Interviewer: The target is the riboflavin biosynthesis protein RibD from Actinomycetota: MKIRTRICVSLDGYVTTPDGLPAQLGDPAWSPEAFGFREFQASCDAVLMGRTTFEPALAAEAWPWDDLDVFVLGSRRPANTPDHVVVESDPARLLEKMRGANRGGDVHLVGGPRTIETFRQLRALDLLGVIVLPVLIGDGMQLTPSLGLDTRLTLESERSLPTGAVEIIYACA

The starting minibinder is: MSLGEVMQKLLKKFIKLAEKGASKETLKAAQYNAFQILFELMIKEKGSEKDIKSMKEVFFTLREIVRSQ

Co-folded model of the target and the binder:
Amino acid sequence: MKIRTRICVSLDGYVTTPDGLPAQLGDPAWSPEAFGFREFQASCDAVLMGRTTFEPALAAEAWPWDDLDVFVLGSRRPANTPDHVVVESDPARLLEKMRGANRGGDVHLVGGPRTIETFRQLRALDLLGVIVLPVLIGDGMQLTPSLGLDTRLTLESERSLPTGAVEIIYACA
Amino acid sequence: MSLGEVMQKLLKKFIKLAEKGASKETLKAAQYNAFQILFELMIKEKGSEKDIKSMKEVFFTLREIVRSQ
């Protein structure tokens, strides 16, 4: 089991513009199909996210995670959360539950940036996968808002994607 | 439920959040969180070029609401 991301980010490290527009939507050449998400998702048997990332699925009454285990980091269980969703306030306890339920696939850490940092600090983020978009934004929401010089990554793979984006996968351990 | 109906529900929830006086930072986070869910639904439901265009229009609208706060 590896906990891993696949996140679009500007070349200068932002996941949104200053006014909150997702970085992908600022690139007119961006398309969901061009970025290999289906193949990535097929390697995963679970998703992990913060409660505020999870809540829009309940609000929309639309479920994107068929046949995936769902793990949510949050201080409370949102109303109408399906019974099979695991909600946990302690990230170490949530990690134990993910490991205990794992069926041989990876865990997709959907986000957001604070939840990514939480599991990185727990030394539980195995692969930091990013898609570097060929755009500069200058300000906005950062992918990694709190990092020190002791965060050294090991390159696992890189490849070009259509429209000038680059997939980069780093090992965090 | 269609991707169009999902987009309208997410937009309605966002507008209500803004009307309740949510901070710019809260609205920016809500915008990104809504996008992450809608992106995964777009992939699952094999959204058309029209669906992708509609999603972009929704998020440009959300951006303008954030700017107005």

Designer: All structures here, and all verdicts on whether binding rises, falls or holds, are computed rather than measured.

Interviewer: Would you expect A34→G with R67→N in the binder to destabilise the complex?

Designer: Yes, it is likely destabilised, and badly. In helix 3, R67 forms a salt bridge with the target's D19, which the shorter, neutral asparagine hardly reaches. Position 34 only grazes the target's P56 either way, but glycine may loosen helix 2. Either replacement could be responsible.

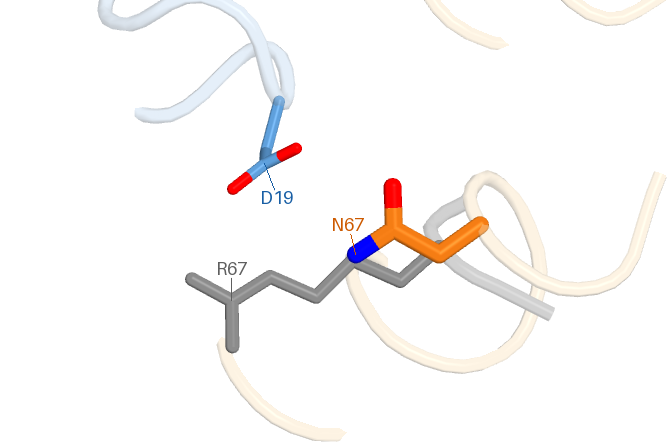
R67→N beside the target's D19, with the old side chain gray, the new one orange and target residues blue. Dashes in these pictures mark polar contacts in a single prediction; the discussion ignores those that don't recur across predictions.

Interviewer: Do V6→F and I43→Q confer improved recognition of the target?

Designer: No, predicted recognition worsens sharply. I43, in helix 2, rests against the target's P32, F37 and R38, while V6, in helix 1, skims its A60 and A62. Polar glutamine may suit the first patch poorly, or phenylalanine may crowd the second, but this candidate has no reliable pose to tell us.

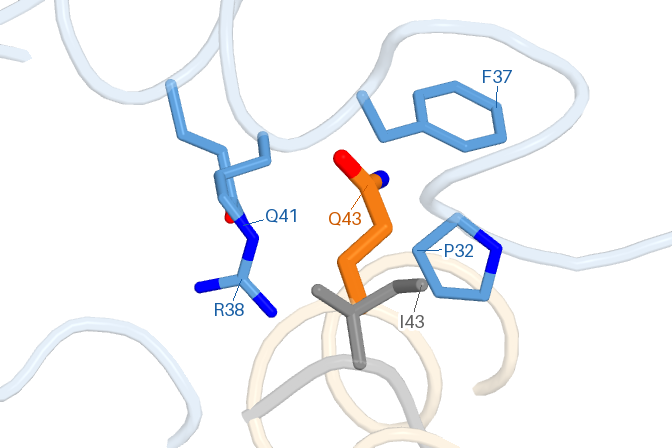
I43→Q with the target's P32, F37, R38 and Q41.

Interviewer: Do Q36→R and F39→D give the target a stronger partner than the best design so far?

Designer: No, an equivalent one is predicted. Arginine keeps glutamine's hydrogen bond to the backbone of the target's V110 and adds packing there. Aspartate gives up most of phenylalanine's contact with the target's W30, P32 and F37. Gain and loss may cancel, and the starting design stays.

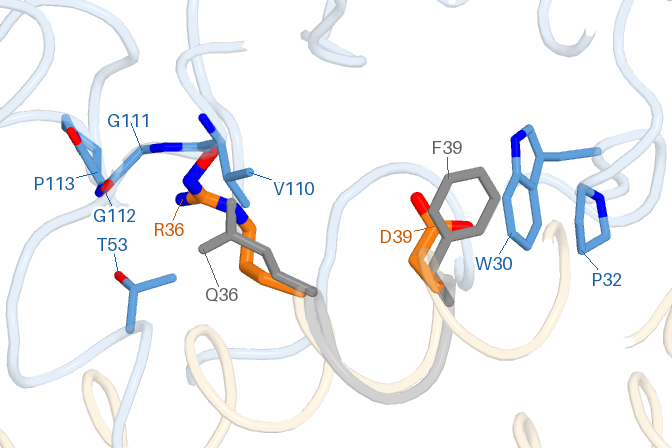
Q36→R and F39→D with the target's W30, P32, T53 and V110.

Interviewer: Briefly: K28→Q with F60→I, and binding?

Designer: They are predicted to impair it. Glutamine still hydrogen-bonds to the backbone of the target's P18 and adds T17, but its packing shifts from P18 and D19 toward M141. The binder's Q31 loses its bond to the target's G20. In helix 3, isoleucine scarcely reaches the target's L21, which the larger F60 covers, so lost hydrophobic contact may contribute.

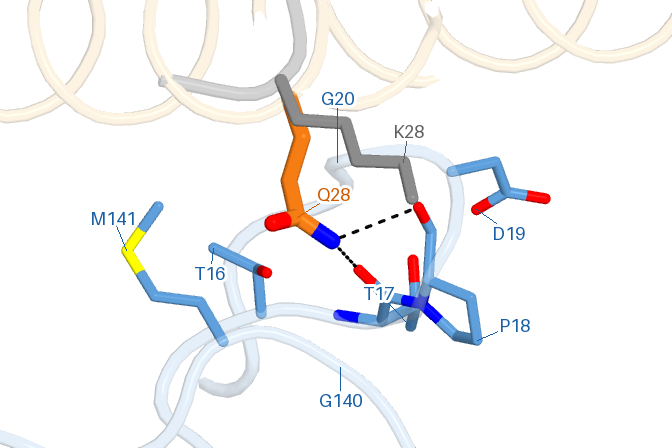
K28→Q with the target's T17, P18, D19, G20 and M141.

Interviewer: Is binding lower or higher after K28→Q with F59→Y?

Designer: Much lower, in the prediction. This time glutamine makes no lasting target contact. Tyrosine leaves the target's L25, where F59 sits, for D19, G20 and L21, and the binder's F35 comes away from the target's Q24 and W30. That suggests a shifted interface, which I can't assign to either replacement alone.

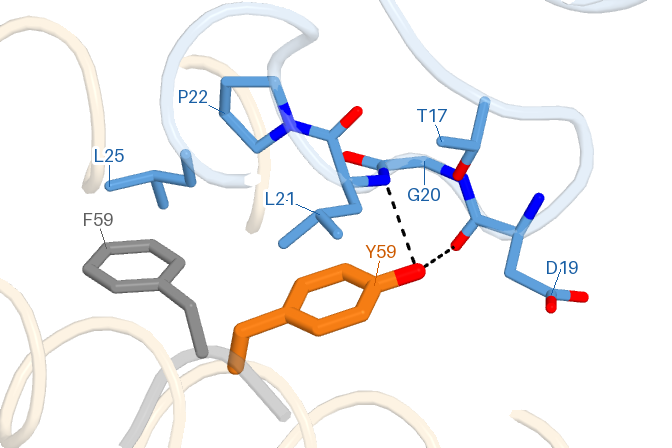
F59→Y with the target's D19, G20, L21 and L25.

Interviewer: Would you expect F39→V with E40→P to destabilise the complex?

Designer: No, it is likely stabilised. Though smaller, valine keeps phenylalanine's contacts with the target's W30, P32 and F37. E40 lies against the target's P64, and proline reaches F37 and W65 as well. Proline usually strains a helix, but a compact nonpolar ring may suit this aromatic patch better than a charge. Credit belongs to the pair, and both carry forward in the best design so far.

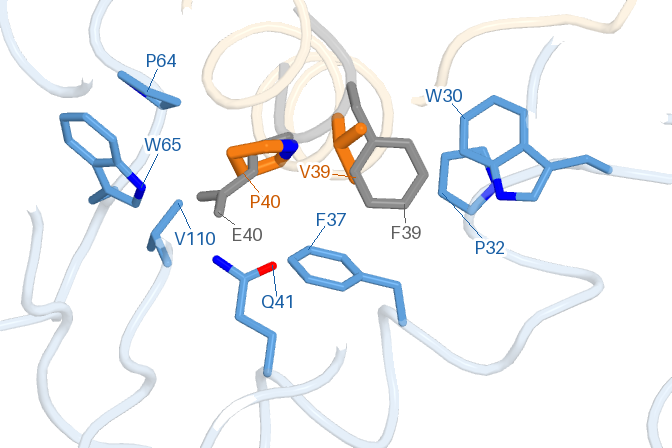
F39→V and E40→P with the target's W30, P32, F37, P64 and W65.

Interviewer: Do K13→M and F59→M improve recognition?

Designer: No, recognition appears unaffected in the model. Methionine 13 lies on the target's A59 as lysine does, and methionine 59 keeps phenylalanine's contacts with the target's P22 and L25. A flexible nonpolar chain seems adequate at both, although helix 2 sheds some packing.

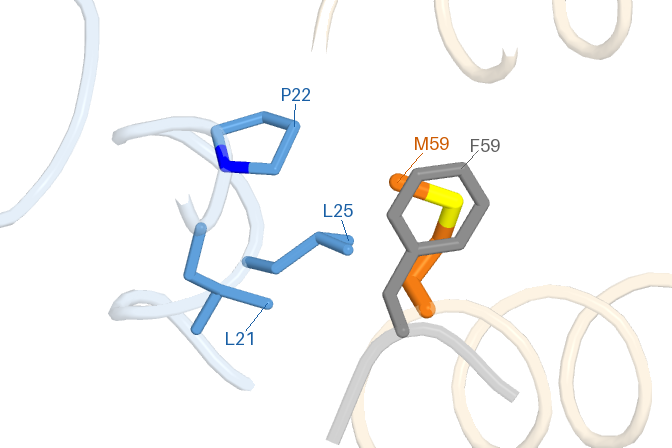
F59→M with the target's L21, P22 and L25.

Interviewer: Do L10→I and K44→I make a stronger partner?

Designer: No, a far weaker one is predicted. K44, at the end of helix 2, hydrogen-bonds to the backbone of the target's W63 and forms a salt bridge with D66. Isoleucine can do neither and keeps only the packing on P64. At position 10, isoleucine also draws away from the target's A60. I suspect the lost polar bonds, but neither replacement is isolated.

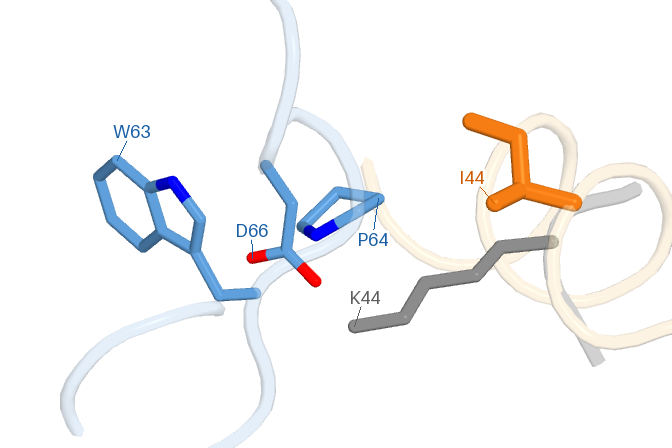
K44→I with the target's W63, P64 and D66.

Interviewer: Briefly: Q31→D with R63→F?

Designer: A large predicted loss of binding. Q31, in helix 2, hydrogen-bonds to the backbone of the target's D19 and G20. Aspartate is shorter, loses those bonds and brings negative charge toward an acidic loop. Phenylalanine keeps R63's packing on the target's D19 and L21 but removes a positive charge there.

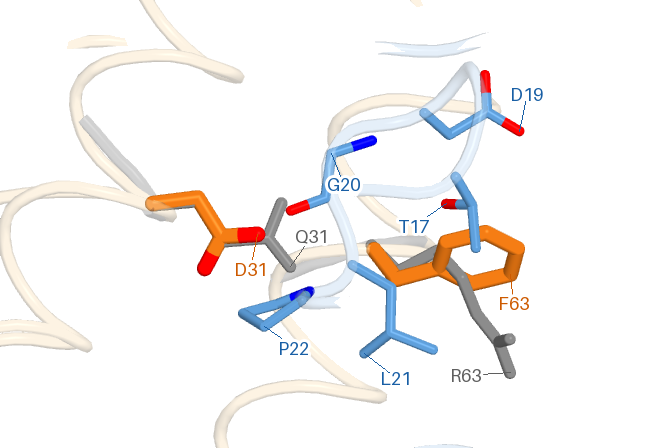
Q31→D and R63→F with the target's D19, G20 and L21.

Interviewer: Is binding lower or higher after Q31→D with F59→Y?

Designer: Predicted binding is far lower. Aspartate again loses the backbone bonds and only brushes the target's G20, whereas tyrosine keeps phenylalanine's contacts with its P22 and L25. A new salt bridge from the binder's R63 to the target's D19 doesn't compensate. Suspicion falls on Q31→D, shared with the previous candidate.

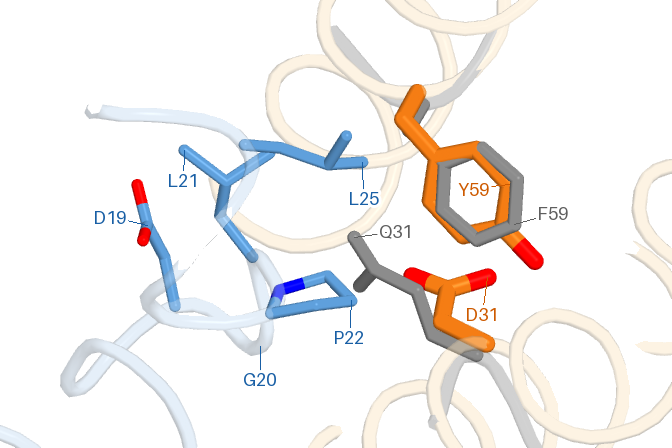
Q31→D and F59→Y with the target's D19, G20, P22 and L25.

Interviewer: Would you expect L10→G with I37→L to destabilise the complex?

Designer: Yes, it is likely destabilised. Glycine loses L10's packing on the target's A60 and may weaken helix 1, whose K9 also leaves that residue. In helix 2, leucine keeps I37's contacts with the target's P56 and A57 but trades W65 for P64. Either change could loosen the fit.

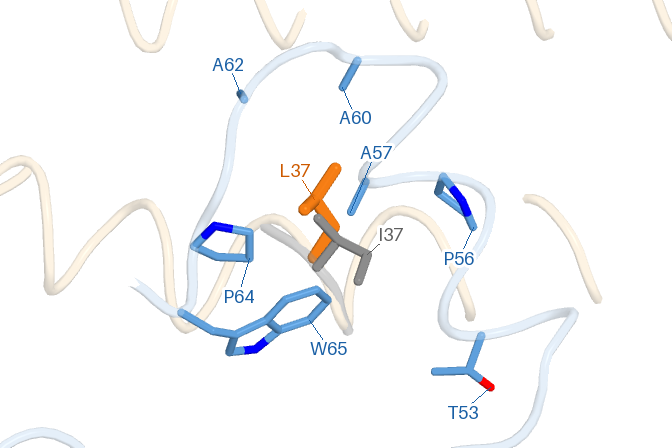
I37→L with the target's P56, A57, P64 and W65.

Interviewer: Do Y32→W and F59→Y improve recognition?

Designer: No, predicted recognition is about the same. Y32, in helix 2, touches the target's V15, T16, P22 and M141, and tryptophan retains V15 and M141. Tyrosine 59 stays on the target's P22 and L25. It evidently can be tolerated, which points further toward its companion replacements in the earlier losses.

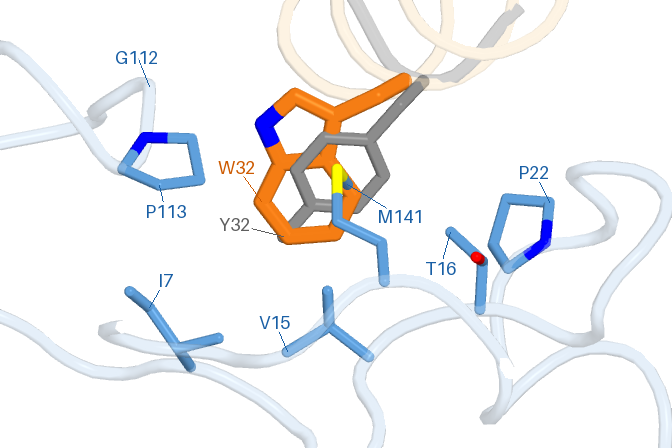
Y32→W with the target's V15, T16, P22 and M141.

Interviewer: Do Y32→L and L41→M make a stronger partner?

Designer: No, a weaker one is predicted. Of tyrosine's partners on the target, leucine keeps only M141. Methionine keeps L41's contact with the target's P64 but loses A62, and the binder's N33 loses its hydrogen bond to the target's T53. Since tryptophan is tolerated, position 32 may need a large ring, though L41→M could share the blame.

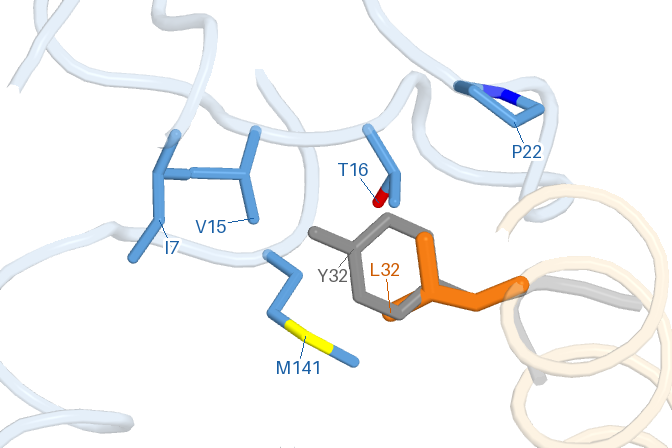
Y32→L with the target's V15, T16, P22 and M141.

Interviewer: Briefly: R63→K with R67→D?

Designer: Essentially no predicted effect on binding. Aspartate 67 replaces a salt bridge to the target's D19 with a like charge close by. Lysine 63, however, keeps arginine's packing on the target's D19 and L21 and forms its own bridge to D19. That may compensate, so R67 itself seems dispensable in this setting.

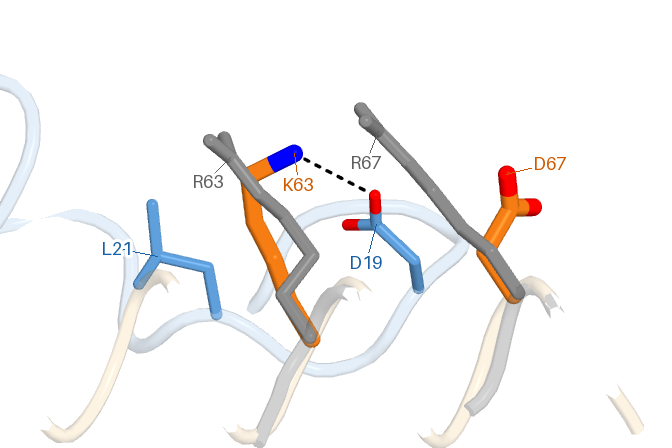
R63→K and R67→D with the target's D19 and L21.

Interviewer: Is binding lower or higher after K28→R with P40→R?

Designer: Neither; it is modelled as essentially the same. Arginine 28 loses lysine's backbone bond to the target's P18 but spreads across T16, P18, G20, G140 and M141. Arginine 40 keeps proline's contacts with the target's F37, P64 and W65 and hydrogen-bonds to H108. Covering that patch may matter more than having proline.

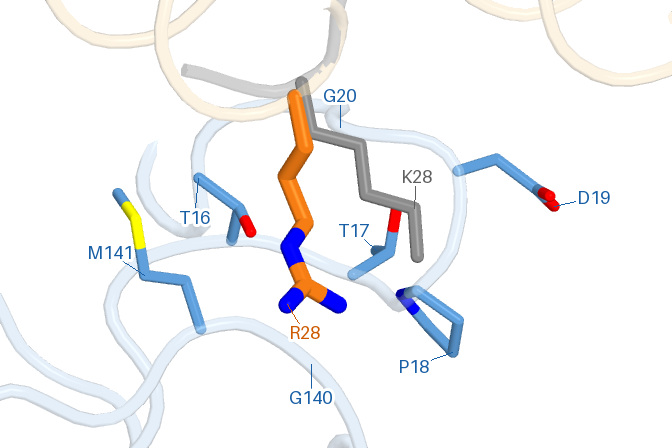
K28→R with the target's T16, P18, G20, G140 and M141.

Interviewer: Would you expect Q36→L with E64→D to destabilise the complex?

Designer: No, it is likely stabilised. In the best design so far, Q36 packs on the target's T53 and V110 without its original hydrogen bond. Leucine makes the same contacts, plausibly avoiding the cost of burying an unpaired amide. The binder's position 64, in helix 3, has no lasting target contact before or after, though an indirect effect is possible. Both replacements carry forward in the new best design so far.

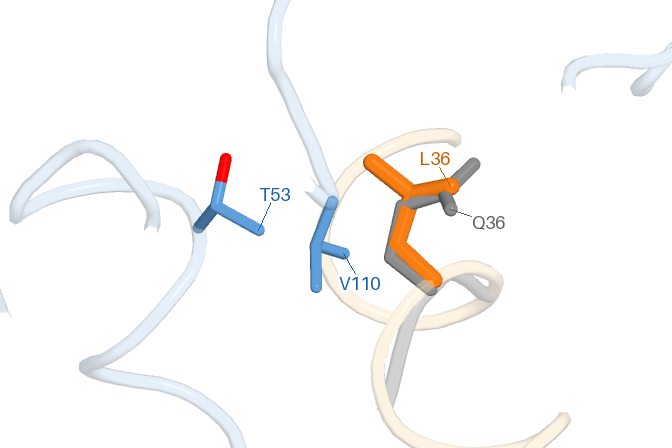
Q36→L with the target's T53 and V110.

Interviewer: Do L10→H and K46→D improve recognition?

Designer: No, predicted recognition is unchanged. Histidine keeps leucine's contact with the target's A60 and adds P56. In the loop after helix 2, K46 only grazes the target's R38, whereas aspartate forms a salt bridge with it. Lost contacts from the binder's K56 and F59 may offset these gains.

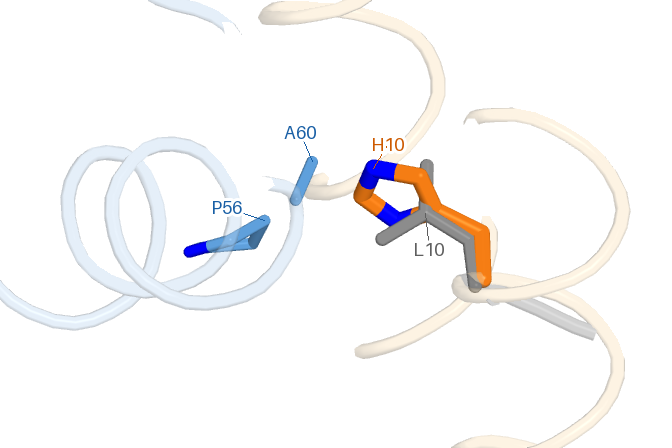
L10→H with the target's P56 and A60.

Interviewer: Do K13→M and K28→I make a stronger partner?

Designer: No, an equivalent one is predicted. Methionine again takes lysine's place on the target's A59. Isoleucine 28 keeps only the target's G20, losing D19 and the backbone bond to P18. That bond therefore seems optional, and the contacts don't explain why candidates with glutamine here fare worse.

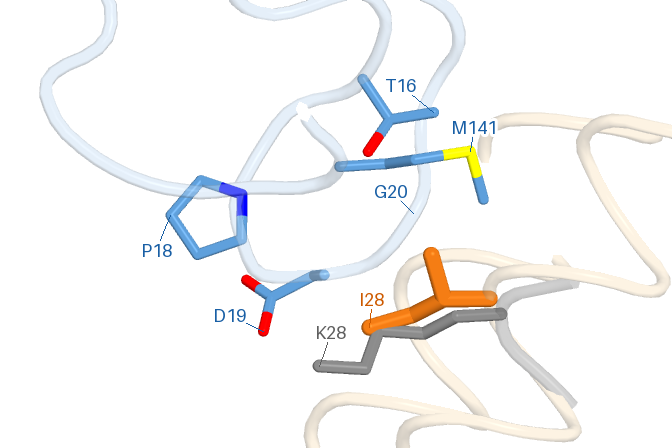
K28→I with the target's P18, D19 and G20.

Interviewer: Which design comes out best overall?

Designer: The one carrying Q36→L, F39→V, E40→P and E64→D, which has a confidently modelled interface and is predicted to bind better than the start: MSLGEVMQKLLKKFIKLAEKGASKETLKAAQYNAFLILVPLMIKEKGSEKDIKSMKEVFFTLRDIVRSQ

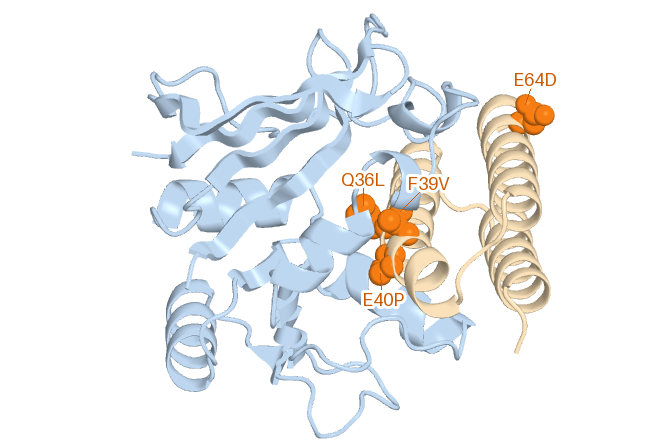
The final complex, with the target pale blue, the binder pale orange and side chains that differ from the start as orange spheres.

Interviewer: What does this target want from a binder?

Designer: The predictions favor a largely nonpolar face on helix 2, with the caution that every replacement comes paired. That means an aromatic at 32 against the target's V15 and M141, leucine at 36 on its T53 and V110, and isoleucine at 37 on its P56, A57 and W65. Valine at 39 and isoleucine at 43 suit the target's P32 and F37, while proline or arginine at 40 covers its F37 and P64. The binder's F35, never varied, lies on the target's P22, L25 and W30.

Around that face, they favor Q31 bonding to the backbone of the target's D19 and G20, K44 pairing with its D66, and a salt bridge to D19 from binder position 63 or 67. Binder positions 10 and 60 seem to need enough reach to cover the target's A60 and L21 respectively, while 13 and 59 allow some variety.

They argue against aspartate at 31, glutamine at 28, leucine at 32 and isoleucine at 44, and more tentatively against glycine within the helices, phenylalanine at 6 and glutamine at 43.